Designing an antibody Fv against a CobW C-terminal domain

The target is the CobW C-terminal domain of Dictyostelium discoideum zinc-regulated GTPase metalloprotein activator 1: IKSFIYKARRPFNSERLSNVIEKGSAVFGGVLRSKGFSWIASTPELIGMWNLAGVQMTILNYGYWLADLKPHEYPNLDLQKEIKKNWSEPFGDRRQELVFIGGNTMNQSLIESELNNCL

The starting Fv, with VH and VL each numbered sequentially: VH: EVQLVESGGGLVQPGRSLRLSCTASGFRFSIYGMSWVRQAPGKGLEWVAEINIEGDTAHTEYAESVKGRFTISRDDSKSIVYLQMNSLRTEDTALYYCTRDDIMYSSDPPVIFVFMDVWGKGTTVTVSS VL: DIQMTQSPSSVSASVGDRVTITCRASQSIDKELNWYQQKPGKAPKLLIYAASRLQSGVPSRFSGSGSGTDFTLTISSLQPEDFASYFCQQSFEFPWTFGGGTKVEME

Structure prediction before any mutation:
């Protein structure tokens, strides 16, 4: 069992991301699970909930980045503090942060290359 | 003041339909997911359905016990969540709560945590011959 | 579906007692577990999210711990207003599921 975290501060192009997802096990072979959140260019204000189990991938819109909210829309202070731990101007909290967990056949370099081509 | 107010419950015969409404106020409704949770008399809590954000294309999820019979929907312009309940059964008898689903995300672990931070008082549905 | 098994189903306790409630998931849910309190005749109230994070306004005598499959809610010194039912709930995967509840009642 091995794992890595993919991080990026650019949004994914939605068409290119869809194409990578459609490749399935050609890219994600050996991945047991992936979870995280993603930033998608076609809906840049929305947080995508990334979930991969086996070869079944879903990305669901689950909220707004804190950077895309007005002060009266902010969540409570504890939530704000947690979110701001990963704040980086000019992006705010907007980012890719995806955990991949898999076996020995998981190809980290390929996954990272394919995802980078979506940026 | 953040509030959720459910309505539309009542007494109905098995096989009939009801539509529940949940009116939200005091927060920007369109940026939150919403759920229905039910509690049969003297029993625990059962999550029923969830609707995500993104208006007309919002993703929905259902408990297996209601899949195919219940439909969750939302009208962001009115700040209302609906639960259309068709083909009602006696086991659907419960107090139905509307909930606001809030999120937190961090790097340890890098996941979106979802939790029901605001609850209404509920509306009672009784399915009986 | 992920089953959540809560124990005990009830506990009799006195004001000042330390109360511990456990919740066990049928598979790993990492830290994606919430705790709710429900007083008689009232709607549930969120206490803890992400296994251990205290919701705003919840007294510090409440704490949560655990990761993976085994989780605990602890009330360090029971107060009169803490006599209630407590429910765990996983948000790791749909369908979301609750534990069966634990009723904390006066001895």
């Amino acid at each position: 069992i091995k794992s890595f975290i993919y991080k990026a501060r650019r949004p994914f192009n939605s068409e290119r991301l869809s194409n990578v997802i459609e490749k399935g096990s050609a890219v994600f072979g050996g991945v047991l699970r992936s979870k995280g959140f993603s930033w998608i260019a076609s809906t840049p204000e929305l947080i995508g909930m990334w979930n991969l189990a086996g070869v079944q991938m879903t990305i669901l819109n689950y909220g707004y980045w804190l950077a895309d909210l007005k002060p009266h829309e902010y969540p409570n202070l504890d939530l704000q503090k947690e979110i701001k731990k990963n704040w980086s101007e000019p992006f705010g909290d907007r980012r890719q942060e995806l955990v991949f967990i898999g076996g020995n056949t998981m190809n980290q370099s390929l996954i990272e290359s394919e995802l980078n081509n979506c940026l | 003041e953040v509030q959720l107010v459910e309505s539309g419950g009542g007494l109905v015969q098995p096989g009939r339909s009801l539509r529940l409404s949940c009116t939200a106020s005091g927060f920007r409704f369109s940026i939150y997911g919403m759920s229905w949770v039910r509690q049969a008399p003297g029993k625990g809590l059962e999550w029923v359905a969830e609707i995500n954000i993104e208006g007309d294309t919002a993703h929905t999820e259902y408990a297996e016990s209601v899949k195919g019979r219940f439909t969750i929907s939302r009208d962001d312009s009115k700040s209302i969540v609906y639960l259309q309940m068709n083909s009602l059964r006696t086991e659907d008898t419960a107090l139905y709560y509307c909930t606001r689903d809030d999120i937190m995300y961090s790097s340890d672990p890098p996941v979106i945590f979802v939790f029901m931070d605001v609850w209404g008082k509920g509306t009672t549905v009784t399915v009986s011959s | 579906d992920i089953q959540m098994t809560q124990s005990p189903s009830s506990v009799s306790a006195s004001v000042g007692d330390r109360v511990t409630i456990t919740c066990r998931a049928s598979q790993s849910i990492d830290k994606e577990l919430n705790w709710y309190q429900q007083k008689p005749g009232k709607a549930p109230k969120l206490l803890i999210y992400a296994a251990s994070r205290l919701q705003s306004g919840v007294p510090s005598r409440f704490s949560g711990s655990g990761s993976g499959t085994d989780f605990t809610l602890t009330i360090s010194s029971l107060q009169p207003e803490d006599f209630a039912s407590y429910f765990c709930q996983q948000s790791f995967e749909f369908p979301w599921t609750f534990g069966g509840g634990t009723k904390v009642e006066m001895e």

All structures and binding effects here come from computation, not experiment.

1. What does one extra methylene in CDR-H2, VH N52Q, do? Predicted affinity increases slightly, making this the best design so far. The glutamine still lies against target Tyr62 but gives up a hydrogen bond to the target's Asn61 backbone. The benefit may be indirect: VH Ile31 now meets target Leu69, while VH Tyr32 and VH Asp102 engage target Tyr74.

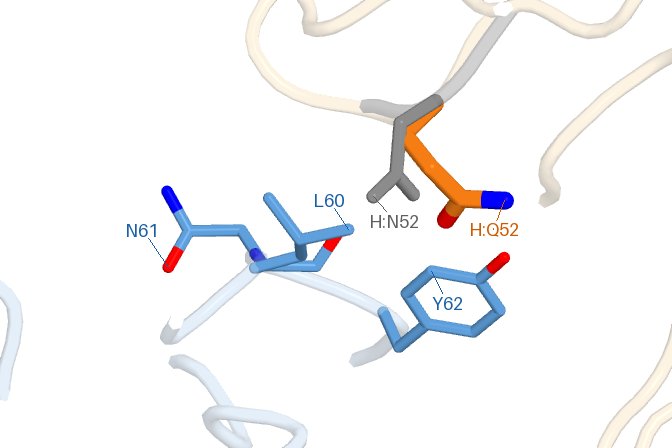
VH N52Q beside target Leu60, Asn61 and Tyr62, with the old side chain gray, the new one orange and the target blue. The close-ups each come from a single predicted structure, whose polar contacts are dashed; only those that persist from model to model count as bonds in the text.

2. What if VH Q52N reverses that substitution, alongside VH E54N, VH I103F and VL R53S? Computed binding goes down, and the set is dropped. The bond to target Asn61 returns, and VH Phe103 reaches target Ile47 and Gly63, though its backbone no longer bonds to target Tyr74. VH Asn54 only grazes the surface, and VL Ser53 loses arginine's salt bridge to target Glu82. Any of these losses could contribute.

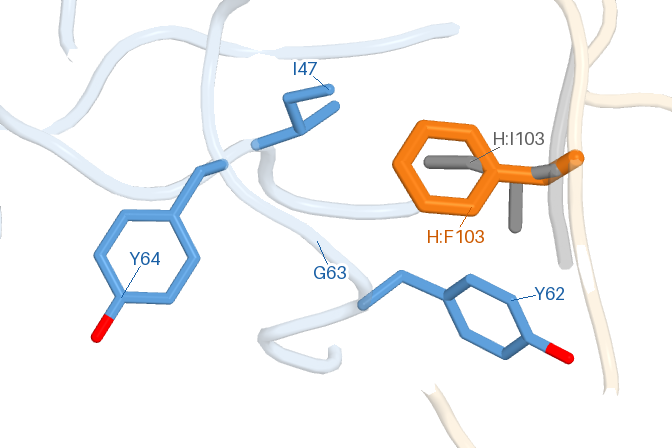
VH I103F with target Ile47, Tyr62, Gly63 and Tyr64.

3. How do VH E54P in CDR-H2 and VH V111T in CDR-H3 fare together? The predicted effect is negative, so neither is kept. Proline holds on to target Leu46 but loses target Asn61, while threonine moves closer to target Lys35. Contacts with target Tyr74 also fade. Proline's restricted backbone may suit this loop poorly, though it is not tested alone.

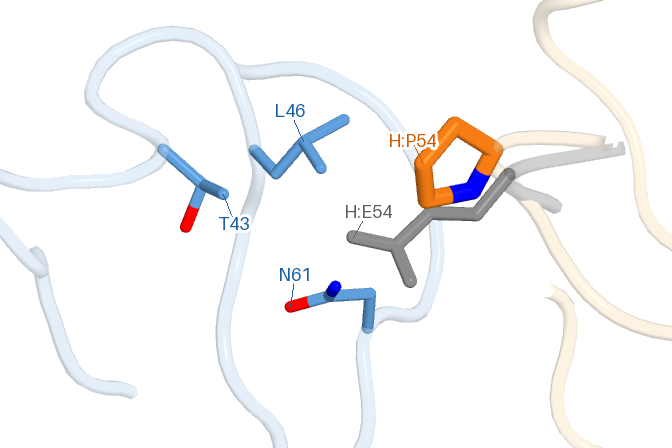
VH E54P near target Thr43, Leu46 and Asn61.

4. What follows from pairing VH S106L with VL R53N in CDR-L2? Predicted affinity decreases, and the pair is set aside. Leucine rests against target Glu82 as serine did, putting a nonpolar group beside a charge. Asparagine, shorter than arginine and neutral, loses the salt bridge to that same helix residue. Both changes plausibly leave the acid with poorer partners.

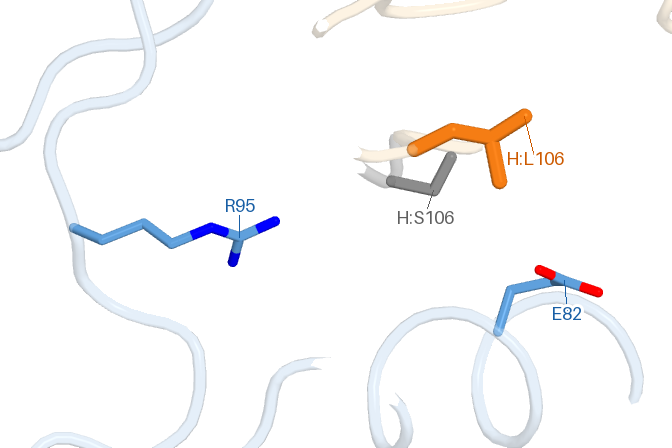
VH S106L with target Glu82 and Arg95.

5. Do two hydrophobic substitutions, VH R28L and VH Q52F, make a difference? Computed binding stays about level, and the best design so far stands. In CDR-H1, leucine still touches target Glu73 but cannot form arginine's salt bridge. Phenylalanine spreads across target Leu60, Asn61 and Tyr62. A gain may offset a loss, or neither may matter much.

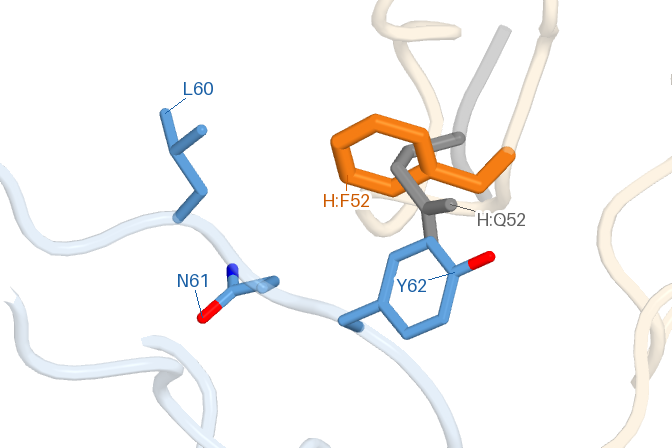
VH Q52F alongside target Leu60, Asn61 and Tyr62.

6. Suppose two serines grow, through VH S30F and VH S106Q: what happens? Computed binding goes down, so both serines stay. Phenylalanine makes fuller contact with target Tyr64, and glutamine remains against target Glu82. However, the contacts with target Leu69 and Tyr74 gained in trial 1 disappear, suggesting that the added bulk shifts the loops.

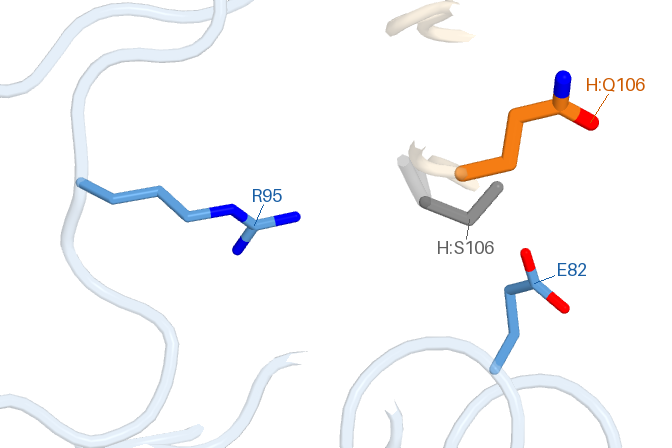
VH S106Q near target Glu82 and Arg95.

7. What comes of combining VH Q52L, S106K and F115D with VL F92D? Predicted affinity decreases, and all four are discarded. In CDR-L3, VL Asp92 forms salt bridges with target Arg33 and Lys35, replacing aromatic packing and a backbone hydrogen bond. VH Leu52 adds target Leu60, but VH Lys106 loosens from target Glu82 and VH Asp115 loses a faint contact with target Leu79. The new charge pairs apparently fail to cover the combined cost.

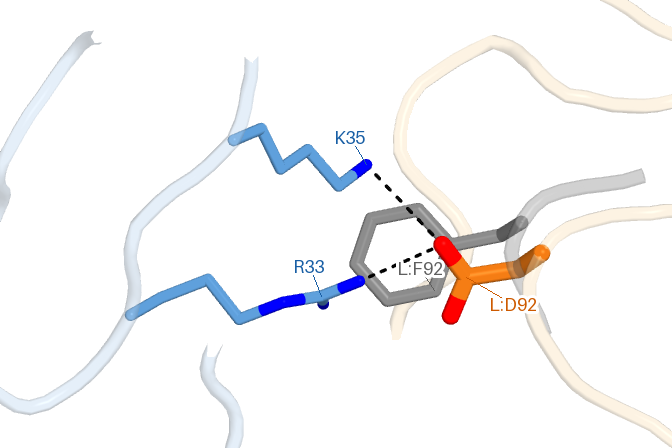
VL F92D with target Arg33 and Lys35.

8. How are two conservative substitutions, VH Q52N and VH I112L, received? Their predicted effect is negative, and neither carries forward. VH Ile112 sits on a hydrophobic patch of target Phe37, Ile47, Met49 and Tyr62; leucine, branching farther from the backbone, misses target Phe37. Shape may matter here, but undoing the substitution from trial 1 could also explain the decline.

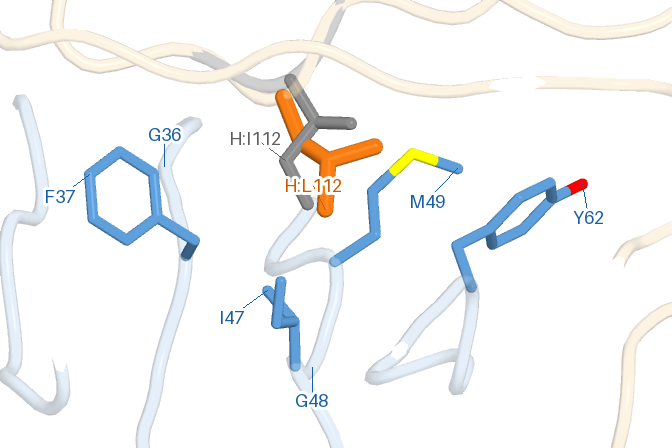
VH I112L among target Phe37, Ile47, Met49 and Tyr62.

9. Where do VH F29L, D102Q, M104F and V114I take the design? Predicted affinity is essentially unchanged, and the set is not adopted. VH Gln102 trades target Tyr74 for Leu79, and VH Phe104 adds contact with target Glu82 on the same helix. VH Ile114 stays against target Tyr62, while VH position 29 makes no lasting contact with either side chain.

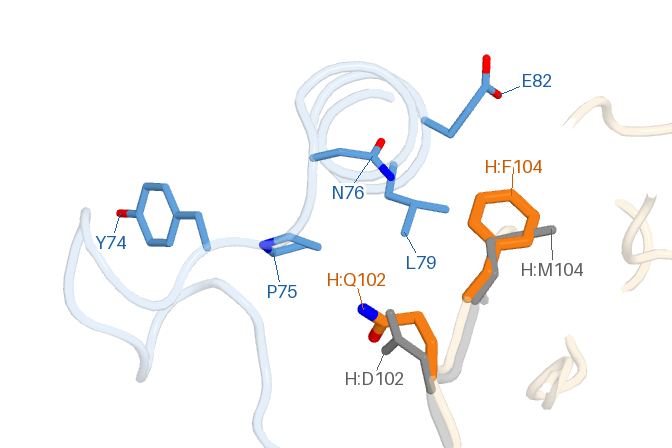
VH D102Q and M104F with target Tyr74, Leu79 and Glu82.

10. And if VH D102Q comes with VH Y105L instead? Computed binding goes up slightly, and both join the best design so far. Glutamine again moves from target Tyr74 to Leu79. Leucine keeps tyrosine's hydrophobic partners, target Phe37, Ile47 and Trp65, but loses target Ile83 and hydrogen bonds to target Asp93 and the Leu66 backbone. The contacts do not explain the gain, although burying fewer polar groups might help.

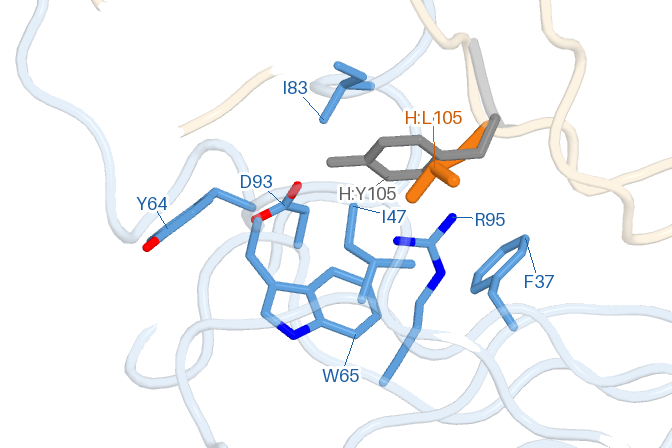
VH Y105L among target Phe37, Ile47, Trp65, Ile83 and Asp93.

11. What does removing a positive charge with VH R28N do by itself? The predicted effect is neutral, so arginine remains. Asparagine replaces the salt bridge to target Glu73 with a hydrogen bond and stays close against it. Because this substitution comes alone, it suggests that this particular charge pair is dispensable.

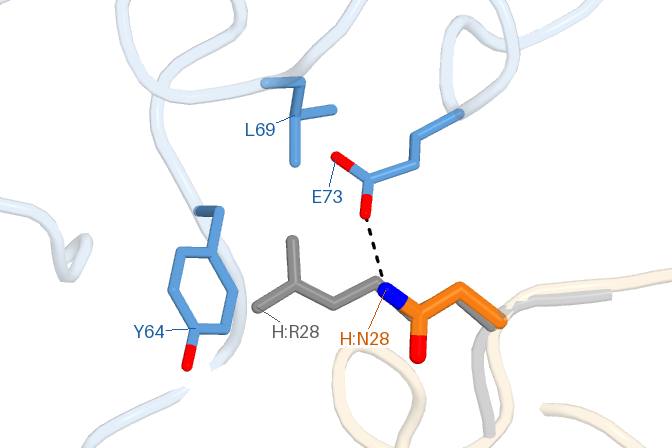
VH R28N near target Tyr64, Leu69 and Glu73.

12. Does VH V111T matter on its own? Predicted affinity hardly moves, and the substitution is not taken up. Valine and threonine have similar shapes, and both merely brush target Lys35, Gly36 and Phe37. This points toward VH E54P as the likelier liability in trial 3, although the background has changed since then.

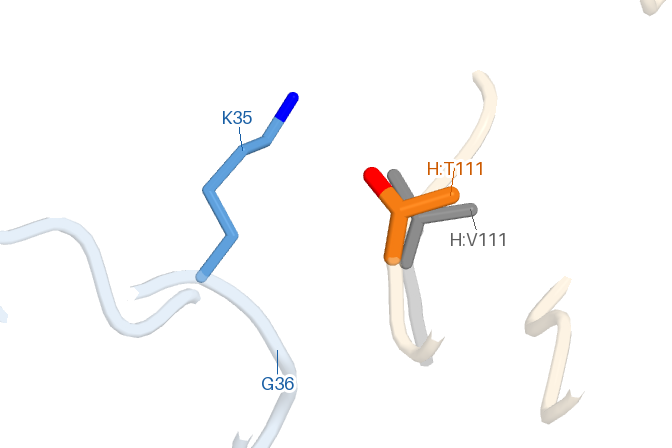
VH V111T beside target Lys35 and Gly36.

13. What happens when VH R28Y, D101L, V111T and V114I arrive together? Predicted affinity increases, and all four enter the best design so far. VH Tyr28 exchanges the salt bridge for packing against target His72 and Glu73, and VH Ile31 also reaches that glutamate. VH Thr111 and VH Ile114 keep their predecessors' contacts. VH Leu101, like the aspartate before it, has no stable target partner, but might influence the shape of CDR-H3. No single substitution can claim the gain.

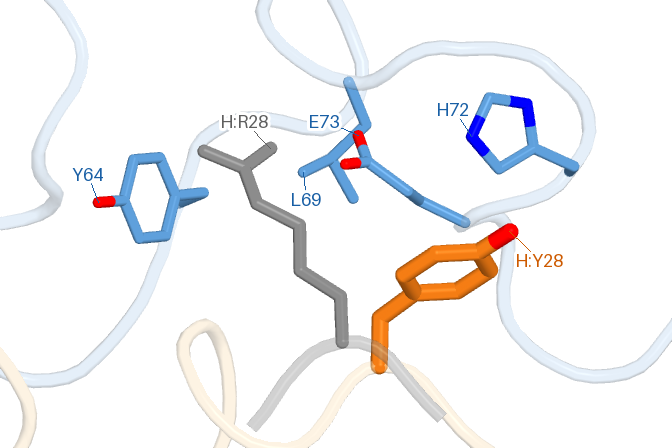
VH R28Y with target Tyr64, Leu69, His72 and Glu73.

14. How does the design respond to VH P110I with VL S56Y? Computed binding holds roughly steady, and neither is retained. Isoleucine keeps proline's contacts with target Ile5 and Glu97 but loses target Leu98 and Val99. The tyrosine in CDR-L2 only skims target Asp78, so its larger ring seems to find little use at the rim.

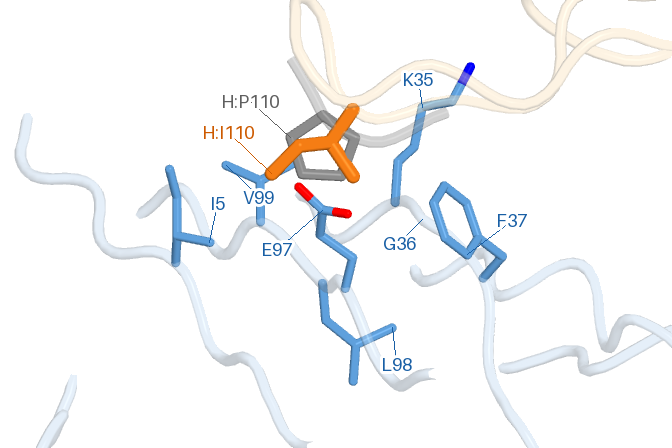
VH P110I near target Ile5, Glu97, Leu98 and Val99.

15. What about redistributing bulk in CDR-H2 with VH Q52W and I53A? There is little change in predicted affinity, so the best design so far stands. Tryptophan covers target Tyr62 and Gly63, while alanine gives up isoleucine's hold on target Gly63 and Tyr64. VH Thr57 gains contacts with target Leu46 and Asn61, so the loop may be compensating for the trimmed side chain.

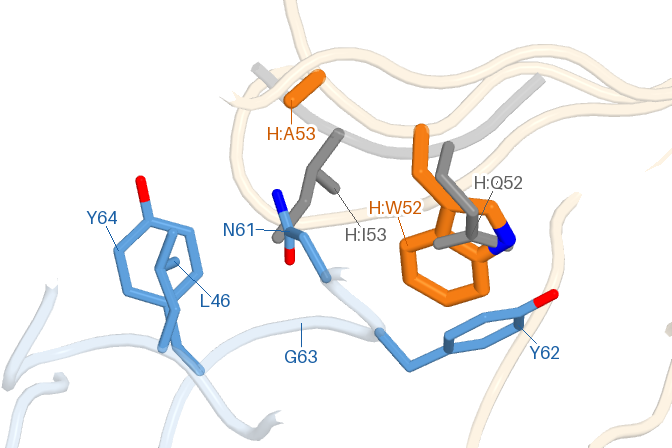
VH Q52W and I53A with target Asn61, Tyr62, Gly63 and Tyr64.

16. What is the result of VH I31E, E50W, I53D and I103L? Computed binding goes down sharply, and the set is rejected. VH Glu31 places a negative charge close to target Glu73, and VH Trp50 loses glutamate's hydrogen bond to target Tyr62. VH Asp53 bonds to the target's Gly63 backbone but leaves target Tyr64, while VH Leu103 adds target Ile47 and Gly63. Repulsion and the cost of stripping water from two new acids are plausible causes, though none is isolated.

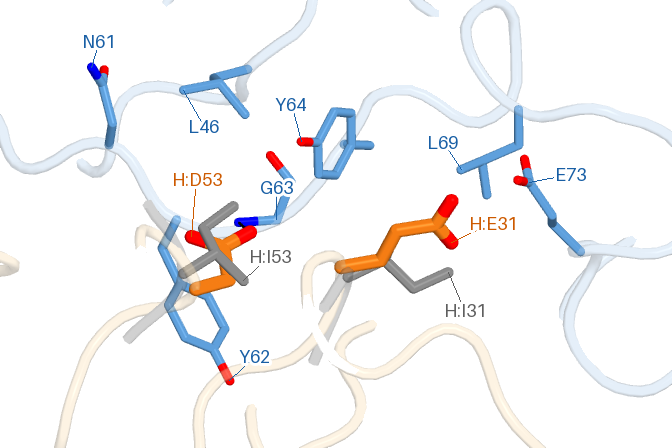
VH I31E and I53D near target Tyr62, Gly63, Tyr64 and Glu73.

17. Which way do the polar substitutions VH I53H and P110S move things? The predicted effect is slightly positive, giving a new best design so far. Histidine retains contact with target Gly63 and Tyr64, adds target Leu46 and Asn61, and hydrogen-bonds to that glycine's backbone. Serine trades proline's nonpolar contacts for a hydrogen bond to target Glu97. Either could supply the benefit.

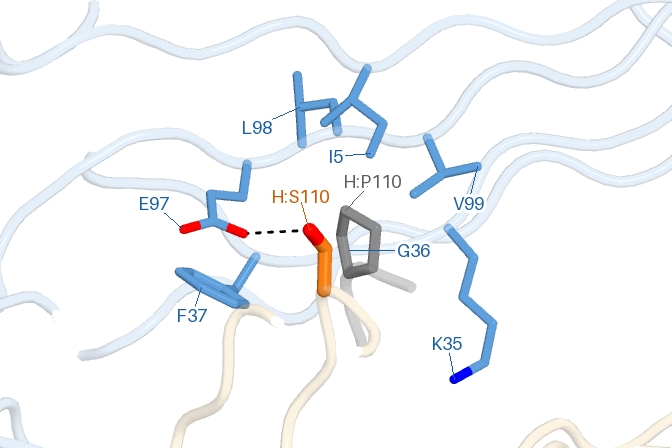
VH P110S with target Ile5, Glu97, Leu98 and Val99.

18. What if VH Q52N, H53I, L105Y and S110P restore four starting residues? Predicted affinity is about the same, and the reversions are not kept. Asparagine regains its bond to target Asn61, and tyrosine its bonds to target Leu66 and Asp93. Isoleucine bonds through its backbone to target Asn61 while the bond to target Gly63 goes, and proline returns to target Ile5 and Val99. The earlier slight gains may therefore depend on context rather than simply add up.

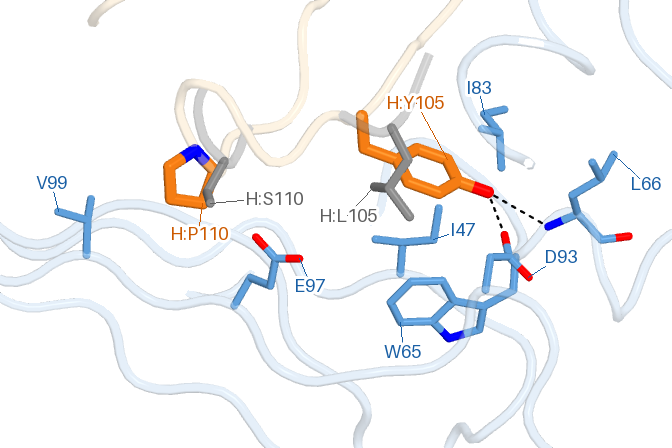
VH L105Y and S110P with target Trp65, Leu66, Asp93, Glu97 and Val99.

19. How do VH S107Q and VL R53K, which preserve polarity and charge, compare? Predicted affinity decreases, and both are left out. VH Ser107 hydrogen-bonds to target Asn86, Arg95 and Glu97, whereas glutamine keeps only the first. Lysine preserves the salt bridge to target Glu82, but VH His53 loses contact with target Asn61 and Gly63. A poor fit of the longer amide is a reasonable, unproven explanation.

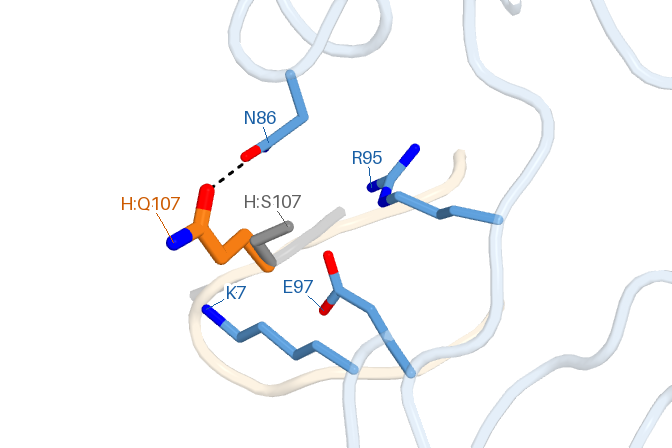
VH S107Q among target Lys7, Asn86, Arg95 and Glu97.

The best design overall comes from trial 17, with a large increase in predicted affinity over the start and a confidently modelled interface. It carries VH R28Y, N52Q, I53H, D101L, D102Q, Y105L, P110S, V111T and V114I, with VL unchanged: VH: EVQLVESGGGLVQPGRSLRLSCTASGFYFSIYGMSWVRQAPGKGLEWVAEIQHEGDTAHTEYAESVKGRFTISRDDSKSIVYLQMNSLRTEDTALYYCTRLQIMLSSDPSTIFIFMDVWGKGTTVTVSS VL: DIQMTQSPSSVSASVGDRVTITCRASQSIDKELNWYQQKPGKAPKLLIYAASRLQSGVPSRFSGSGSGTDFTLTISSLQPEDFASYFCQQSFEFPWTFGGGTKVEME

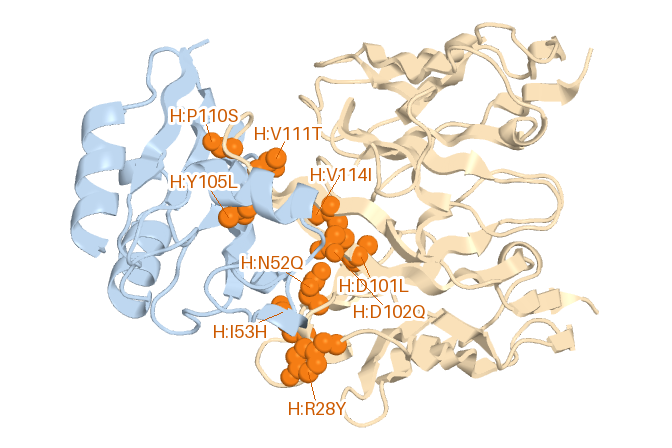
The final complex, with the target pale blue, the binder pale orange and side chains that differ from the start as orange spheres.

What, then, does this target want? The predictions favor a hydrophobic CDR-H3 core: leucine or tyrosine at VH 105 and isoleucine at VH 112 against target Phe37 and Ile47, with aliphatic side chains at VH 103 and 114 against target Tyr62. Nearby, they favor nonpolar VH Ile31 and a hydrogen bond from VH Glu50 to target Tyr62. Small serines suit VH 106 and 107, beside target Glu82 and Asn86. The favored designs also keep VL Arg53 paired with target Glu82, and VL Phe92 against target Arg33 and Lys35. VH 28, 52, 53 and 110 accept more variety, with tyrosine, glutamine, histidine and serine in the best combination.

The predictions discourage acids at VH 31 and 53, proline at VH 54, bulk at VH 50, 106 or 107, and loss of the positive charge at VL 53. Each of these cautions rests on substitutions made in groups, so their individual costs remain uncertain.